The target is a glycosyl transferase family 1 domain-containing protein from Bacillales.

Target sequence: MFLALKDLGSLFNDKRGVQDEILFSTVSDRADAEQPKGLFVPTNKESGELLEAISNGAVAAIWDKDETLPHYIPTQFPVFLTNDLAEAMKDIITLYIEKLDGETNKHMERTNFKISNETLLNKNKQSYDIAGLLANLTSQNNHERRG

Starting binder sequence: SRERLIRLAEKAYRNIVRLILSNEDEEISEDDIEFGYRKLRIMREIFAKLGAEEAMKLVDEYAKEIDRLVEEKRRRQ

Predicted structure:
Amino acid sequence: MFLALKDLGSLFNDKRGVQDEILFSTVSDRADAEQPKGLFVPTNKESGELLEAISNGAVAAIWDKDETLPHYIPTQFPVFLTNDLAEAMKDIITLYIEKLDGETNKHMERTNFKISNETLLNKNKQSYDIAGLLANLTSQNNHERRG
Amino acid sequence: SRERLIRLAEKAYRNIVRLILSNEDEEISEDDIEFGYRKLRIMREIFAKLGAEEAMKLVDEYAKEIDRLVEEKRRRQ
Repeated sequence: MFLALKDLGSLFNDKRGVQDEILFSTVSDRADAEQPKGLFVPTNKESGELLEAISNGAVAAIWDKDETLPHYIPTQFPVFLTNDLAEAMKDIITLYIEKLDGETNKHMERTNFKISNETLLNKNKQSYDIAGLLANLTSQNNHERRG
Repeated sequence: SRERLIRLAEKAYRNIVRLILSNEDEEISEDDIEFGYRKLRIMREIFAKLGAEEAMKLVDEYAKEIDRLVEEKRRRQ
């Protein structure tokens, strides 16, 4: 079960680019990370540049609505706008966990979340527990669910 | 810098090759092939907007290499 581009439509109403059928193999907060079929979510300045993320595999991005998109981004490249990138990441992980709860095939491939932002992962510095959500996601095994 | 854009073109190529060849035991995914070519077109457009002629030329050469890799994988099917 992969996170789909269409799943993001339920979270983000302000969007640009072609809304094709895309399944994400990766969600990354780092441009310099390998992110095949990736969704790039630059949660801080250390996340890096969109061009580098694209060259490493990003096929869509979440972007701060108050920040200018780089001028080189083609109009067809999918971008979703938010006013809080940390909250956007939390919402994406939460949505994906709920999607996996509805999945009955426990051997399906999954979207890999690569999150390295220390401030985002520190629950003592955040109003939401992204590290806890990620732990739930990595330990979530369809073997334990009967629904 | 020019050298940085060349390295990014190479990273894009490696990512596409990995996409197409990561399932060596599996049948060719035509969706993955089309996705790889679409990505090369996007990168070429970006380099054109940046005036990065050498990186654009590399993308064109990489498209030819992808043609070869796809043909080789289809022969193995």

Every structure and binding effect described here is inferred by computation, not observed in an experiment.

## Step 1: Positions 45 and 50

With E45->T and L50->H in the binder, is binding tightened or loosened? Greatly loosened, by the look of the prediction, so the starting design remains the running best. Both positions lie on the binder's second helix, where E45 rests against the target's P74 and hydrogen-bonds to its Q76, while L50 lies against its Y72. The variant cannot be placed reliably. Threonine is shorter and histidine more polar, so either might weaken this patch.

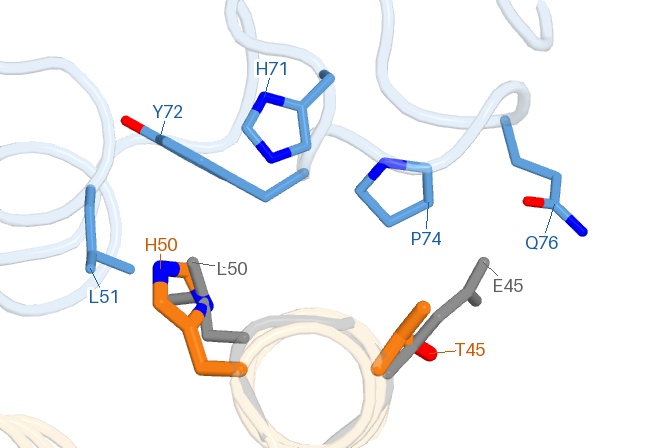
E45->T and L50->H near the target's Y72, P74 and Q76, with old side chains gray, new ones orange and target residues blue. Each close-up shows one of several predicted models, with close polar atoms joined by dashes; the text goes by what most predictions agree on, which may be fewer bonds.

## Step 2: Positions 4 and 8

If the R4->Y, L8->K variant were made, would it lose grip on the target? Yes, its grip is expected to loosen. On the first helix, R4 forms salt bridges with the target's E49 and E52, and L8 nestles against its L51, E52 and S55. Tyrosine only grazes the surface. Lysine bridges to the target's E52 but leaves L51, and one new charge pair apparently cannot repay these losses.

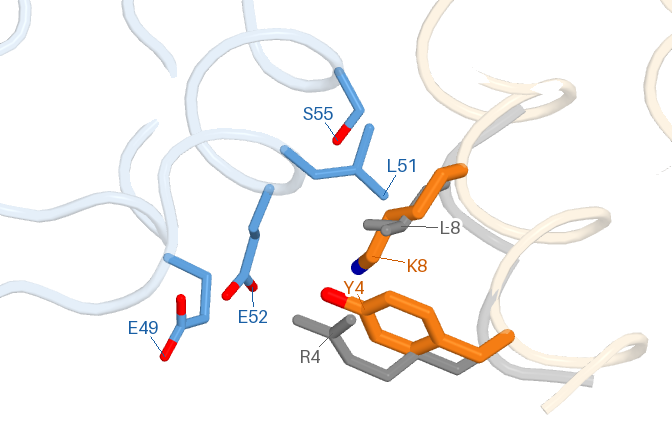
R4->Y and L8->K beside the target's E49, L51, E52 and S55.

## Step 3: Positions 18 and 32

What impact do R18->K and D32->E have on binding strength? Predicted strength decreases, although both substitutions preserve charge. E32 keeps the salt bridge that D32 makes with the target's K37, but K18 drops the one R18 makes with its E34. The binder's A12 and K39 also lose hydrogen bonds to the target's backbone. Equal charge does not guarantee equal geometry.

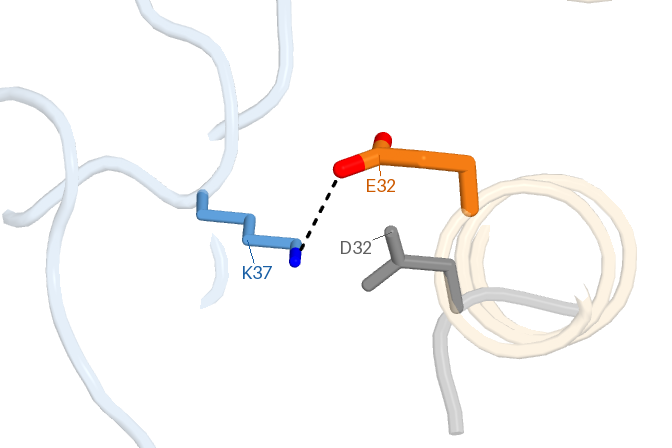
D32->E next to the target's K37.

## Step 4: Positions 18 and 43

Do R18->Q and M43->F tighten binding or loosen it? They loosen it sharply in the model, which finds no dependable binding arrangement. Glutamine lacks the charge for a salt bridge with the target's E34. M43 fits against the target's L51, I54 and S55, where a rigid ring may be harder to accommodate than flexible methionine.

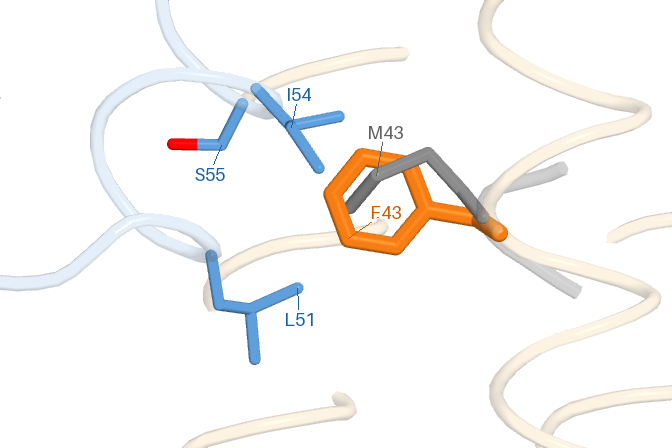
M43->F against the target's L51, I54 and S55.

## Step 5: Positions 11 and 35

Would a binder with K11->H and F35->V lose its grip? Yes, its predicted grip is far weaker, and its placement becomes uncertain. K11 pairs with the target's E52, and F35 covers its K37 and V59. Histidine is mostly uncharged and valine offers much less surface, so the pair plausibly weakens an anchor on each helix.

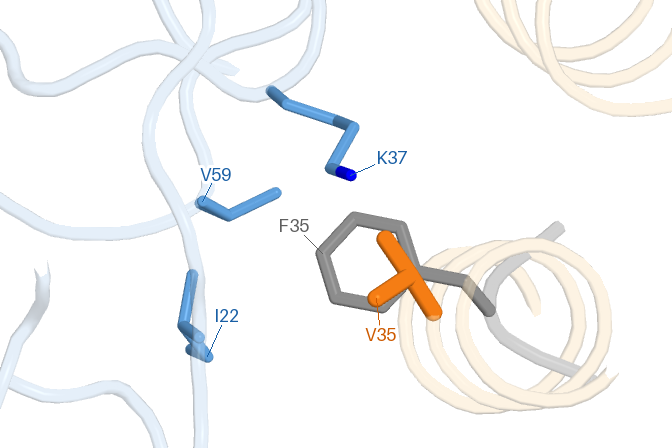
F35->V near the target's I22, K37 and V59.

## Step 6: Positions 45 and 46

How do E45->Y and I46->Y affect binding strength? Computed strength falls steeply, with no trustworthy picture of the complex. The binder's I46 sits among the target's L51, Y72 and P74, and E45 touches that same proline. Two bulky tyrosines may crowd this mostly nonpolar patch.

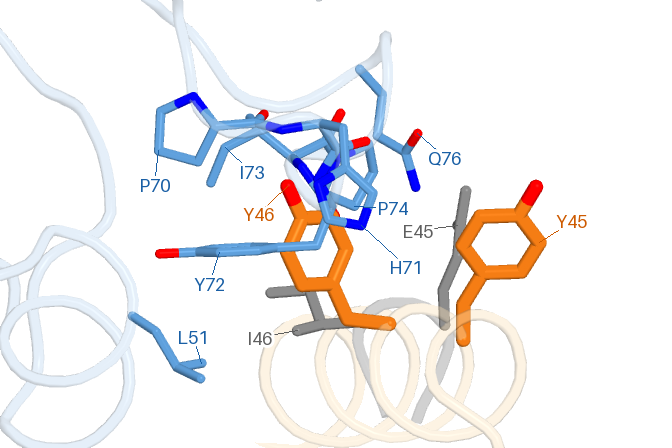
E45->Y and I46->Y, laid onto the earlier design's pose, near the target's L51, Y72, P74 and Q76.

## Step 7: Positions 46 and 49

With I46->V and K49->E, is binding tighter or looser? Much looser, the prediction suggests, and the binder's position is unresolved. Valine takes one carbon out of the contact with the target's L51, Y72 and P74. Glutamate shortens the side chain and reverses the charge where K49 lies along the target's Y72 ring. Either could be responsible.

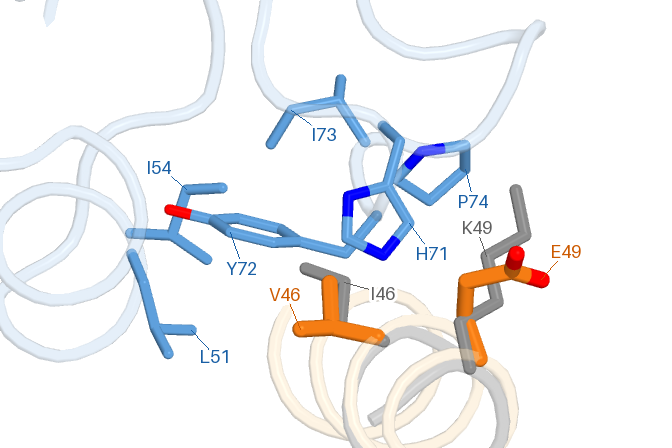
I46->V and K49->E around the target's L51, Y72 and P74.

## Step 8: Positions 45 and 50 again

If E45->M and L50->T were introduced, would the binder lose grip? Yes, the modelled loss is large. M45 touches the target's P74 and Q76 but gives up the hydrogen bond, while T50 still reaches its Y72. These modest changes do not fully explain the drop, though both weakened variants at position 50 replace leucine with something more polar.

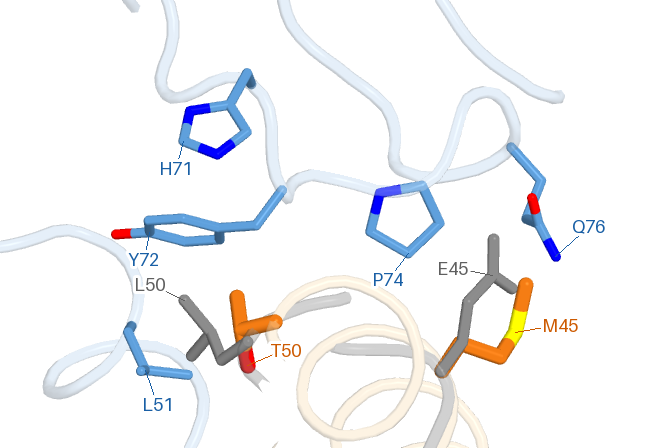
E45->M and L50->T beside the target's Y72, P74 and Q76.

## Step 9: Positions 8 and 45

What do L8->M and E45->V do to binding strength? It is predicted to decrease. M8 keeps leucine's contacts with the target's L51, E52 and S55. V45 still meets the target's P74 but cannot hydrogen-bond to its Q76. Elsewhere, the binder's A12 and K39 again lose their bonds to the target's backbone, so no single cause stands out.

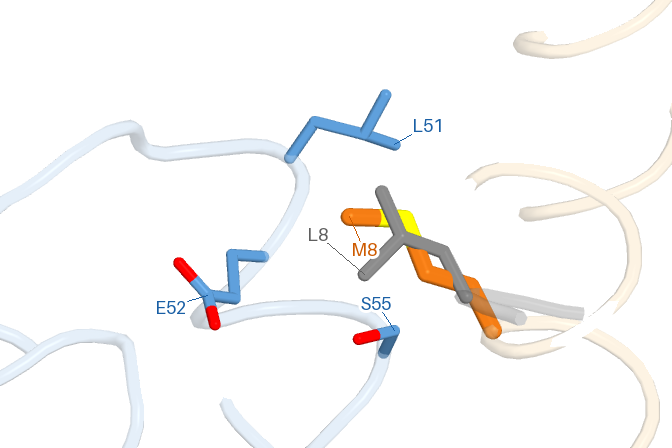
L8->M against the target's L51, E52 and S55.

## Step 10: Positions 18 and 35

With R18->Y and F35->W, is the hold tightened or loosened? Tightened, going by the prediction, and both substitutions enter the running best. W35 keeps phenylalanine's contacts with the target's K37 and V59 and extends to its I22, while the binder's D31 gains a salt bridge to that same lysine. Y18 makes no lasting contact, so the larger ring at 35 is the likelier contributor, though it is not tested alone. The backbone bonds from the binder's A12 and K39 vanish here too, so they appear dispensable.

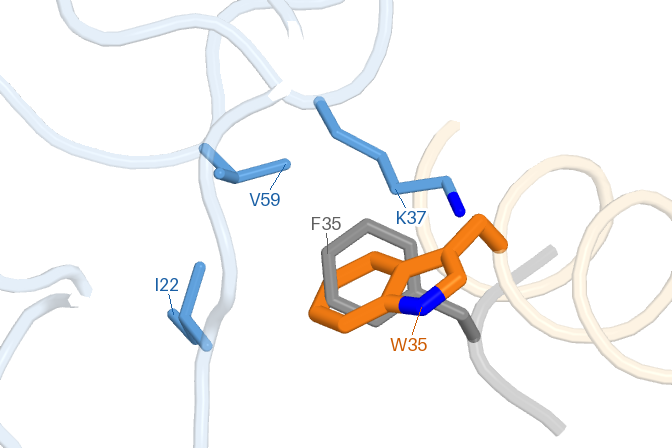
F35->W with the target's I22, K37 and V59.

## Step 11: Positions 4 and 46

Would the running best lose grip with R4->L and I46->L? Yes, its computed grip weakens drastically, leaving no credible docking arrangement. L4 cannot replace the salt bridge from R4 to the target's E52. L46 matches isoleucine in size but branches differently, which may fit poorly among the target's L51, Y72 and P74.

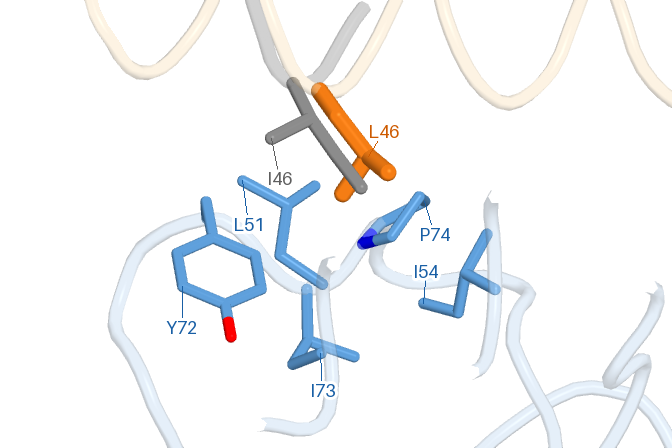
I46->L among the target's L51, Y72 and P74.

## Step 12: Positions 8 and 35

What is the impact of L8->Y and W35->E on binding strength? Modelled strength decreases. Y8 retains leucine's contacts and adds a hydrogen bond to the target's E49, although the binder's R4 and D31 lose salt bridges. E35 merely brushes the target's V59, abandoning its I22 and K37. This suggests that position 35 needs broad surface more than a charge opposite to the nearby lysine.

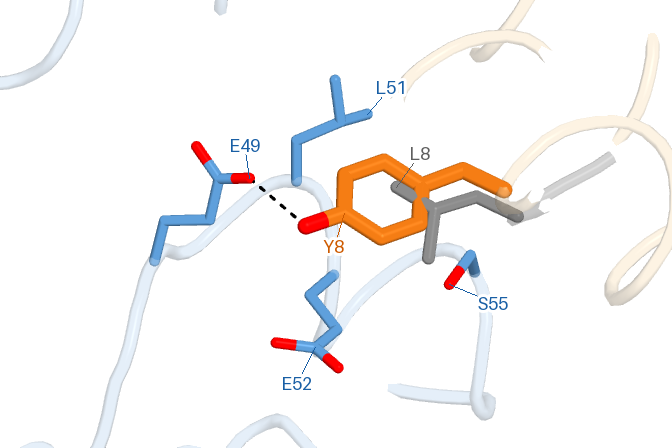
L8->Y beside the target's E49, L51, E52 and S55.

## Step 13: Positions 26 and 39

Do E26->A and K39->V leave binding tighter or looser? Tighter, according to the model, and both are carried into the running best. Position 26, in a binder loop, makes no persistent contact before or after. K39 leans on the target's S55, whereas V39 settles against its G57. W35 leaves the target's V59, meets its P36 and G57, and hydrogen-bonds to the G57 backbone. Glycine has no side chain, so compact valine may allow a closer approach, outweighing the salt bridges lost from the binder's R4 and D31.

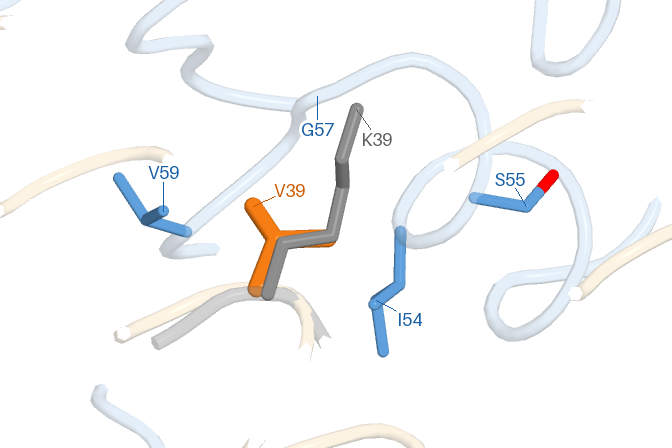
K39->V near the target's I54, S55, G57 and V59.

## Step 14: Positions 18 and 45

If the Y18->K, E45->S variant were made, would its grip slip? No, its predicted grip stays about the same, and the running best is unchanged. K18 now forms a salt bridge with the target's E34. S45 keeps touching the target's P74 but loses the bond to Q76, and the binder's K49 loses one to the target's I73 backbone. Gain and loss may cancel, or neither may matter much.

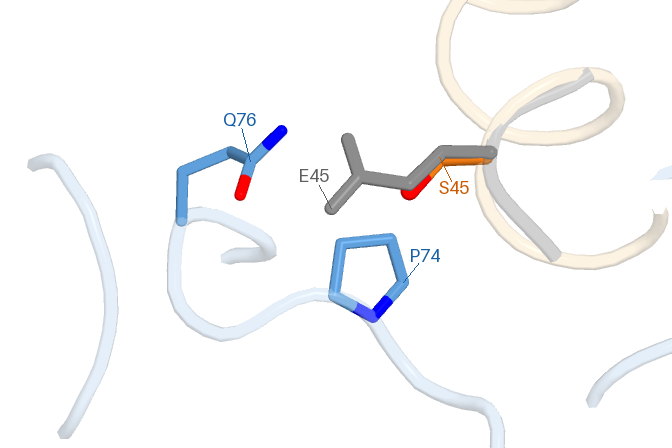
E45->S next to the target's P74 and Q76.

## Step 15: Positions 31 and 38

How does binding strength respond to D31->F and R38->Q? It is expected to decrease. Either residue at position 31 only skims the target's K37. R38, however, forms a salt bridge with the target's D20 and lies across its I22 and V59, and Q38 keeps only the valine contact. Losing arginine's charge and reach is the more probable cause, though K49's bond to the target's backbone also disappears.

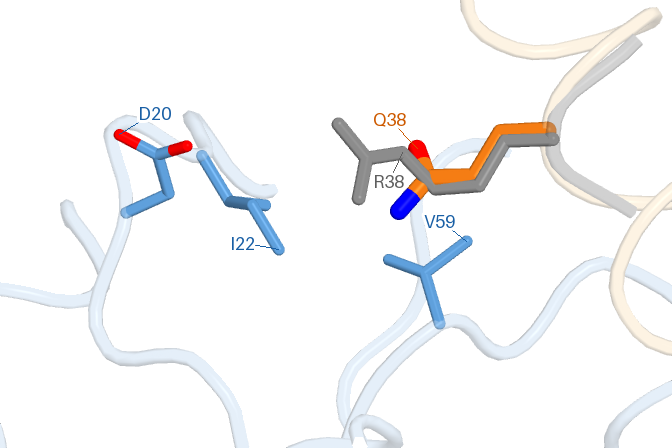
R38->Q near the target's D20, I22 and V59.

## Step 16: Positions 8 and 43

With L8->N and M43->I, is binding tightened or loosened? Loosened, by the look of the model. N8 touches only the target's S55, giving up its L51 and E52, and the binder's R4 loses its bridge to the target's E49. At position 43, contact shifts from the target's S55 to its I54. Polar asparagine seems a poor stand-in for leucine, though isoleucine may share responsibility.

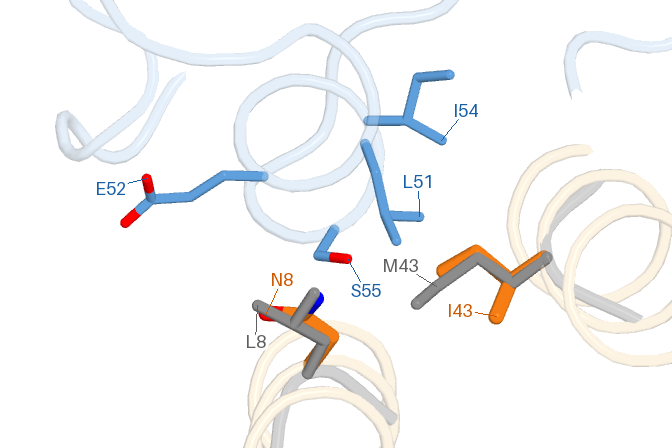
L8->N and M43->I against the target's L51, E52, I54 and S55.

## What the target wants

The best design overall comes from step 13. It carries R18->Y, E26->A, F35->W and K39->V, and is predicted to bind far better than the start, with a confidently modelled interface.

Final binder sequence: SRERLIRLAEKAYRNIVYLILSNEDAEISEDDIEWGYRVLRIMREIFAKLGAEEAMKLVDEYAKEIDRLVEEKRRRQ

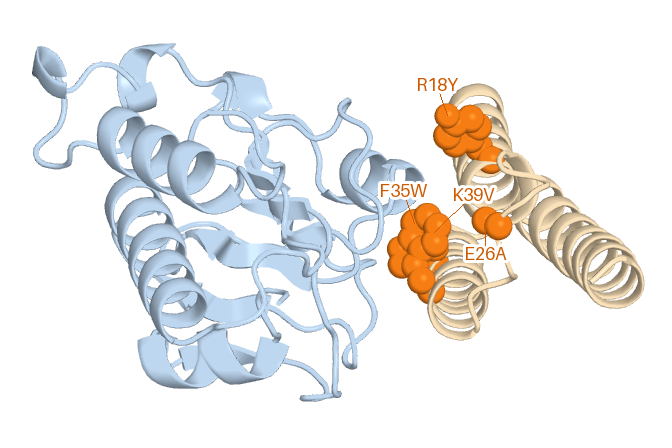
The final complex, with the target pale blue, the binder pale orange and side chains that differ from the start as orange spheres.

Because substitutions come in pairs, each preference is an inference. The predictions favor a large aromatic residue at binder position 35, especially tryptophan against the target's P36, K37 and G57, with compact valine beside it at 39. They also favor nonpolar contact from the binder's L8, I42, M43, I46 and L50 across the target's L51, I54, S55, Y72 and P74. Shape seems to matter most at 46, where every variant replacing isoleucine fares far worse.

Around that core, the favored design pairs the binder's R4, D32 and R38 with the target's E49, K37 and D20, respectively. The binder's K11 and N15 hydrogen-bond to the target's N56, and its K49 lies along the target's Y72. Positions 18 and 45 look more negotiable, at least when changed together.

The predictions argue against shrinking position 35, putting lysine or asparagine at 8, making 50 polar, reshaping 43 or 46, and removing the arginines at 4 and 38.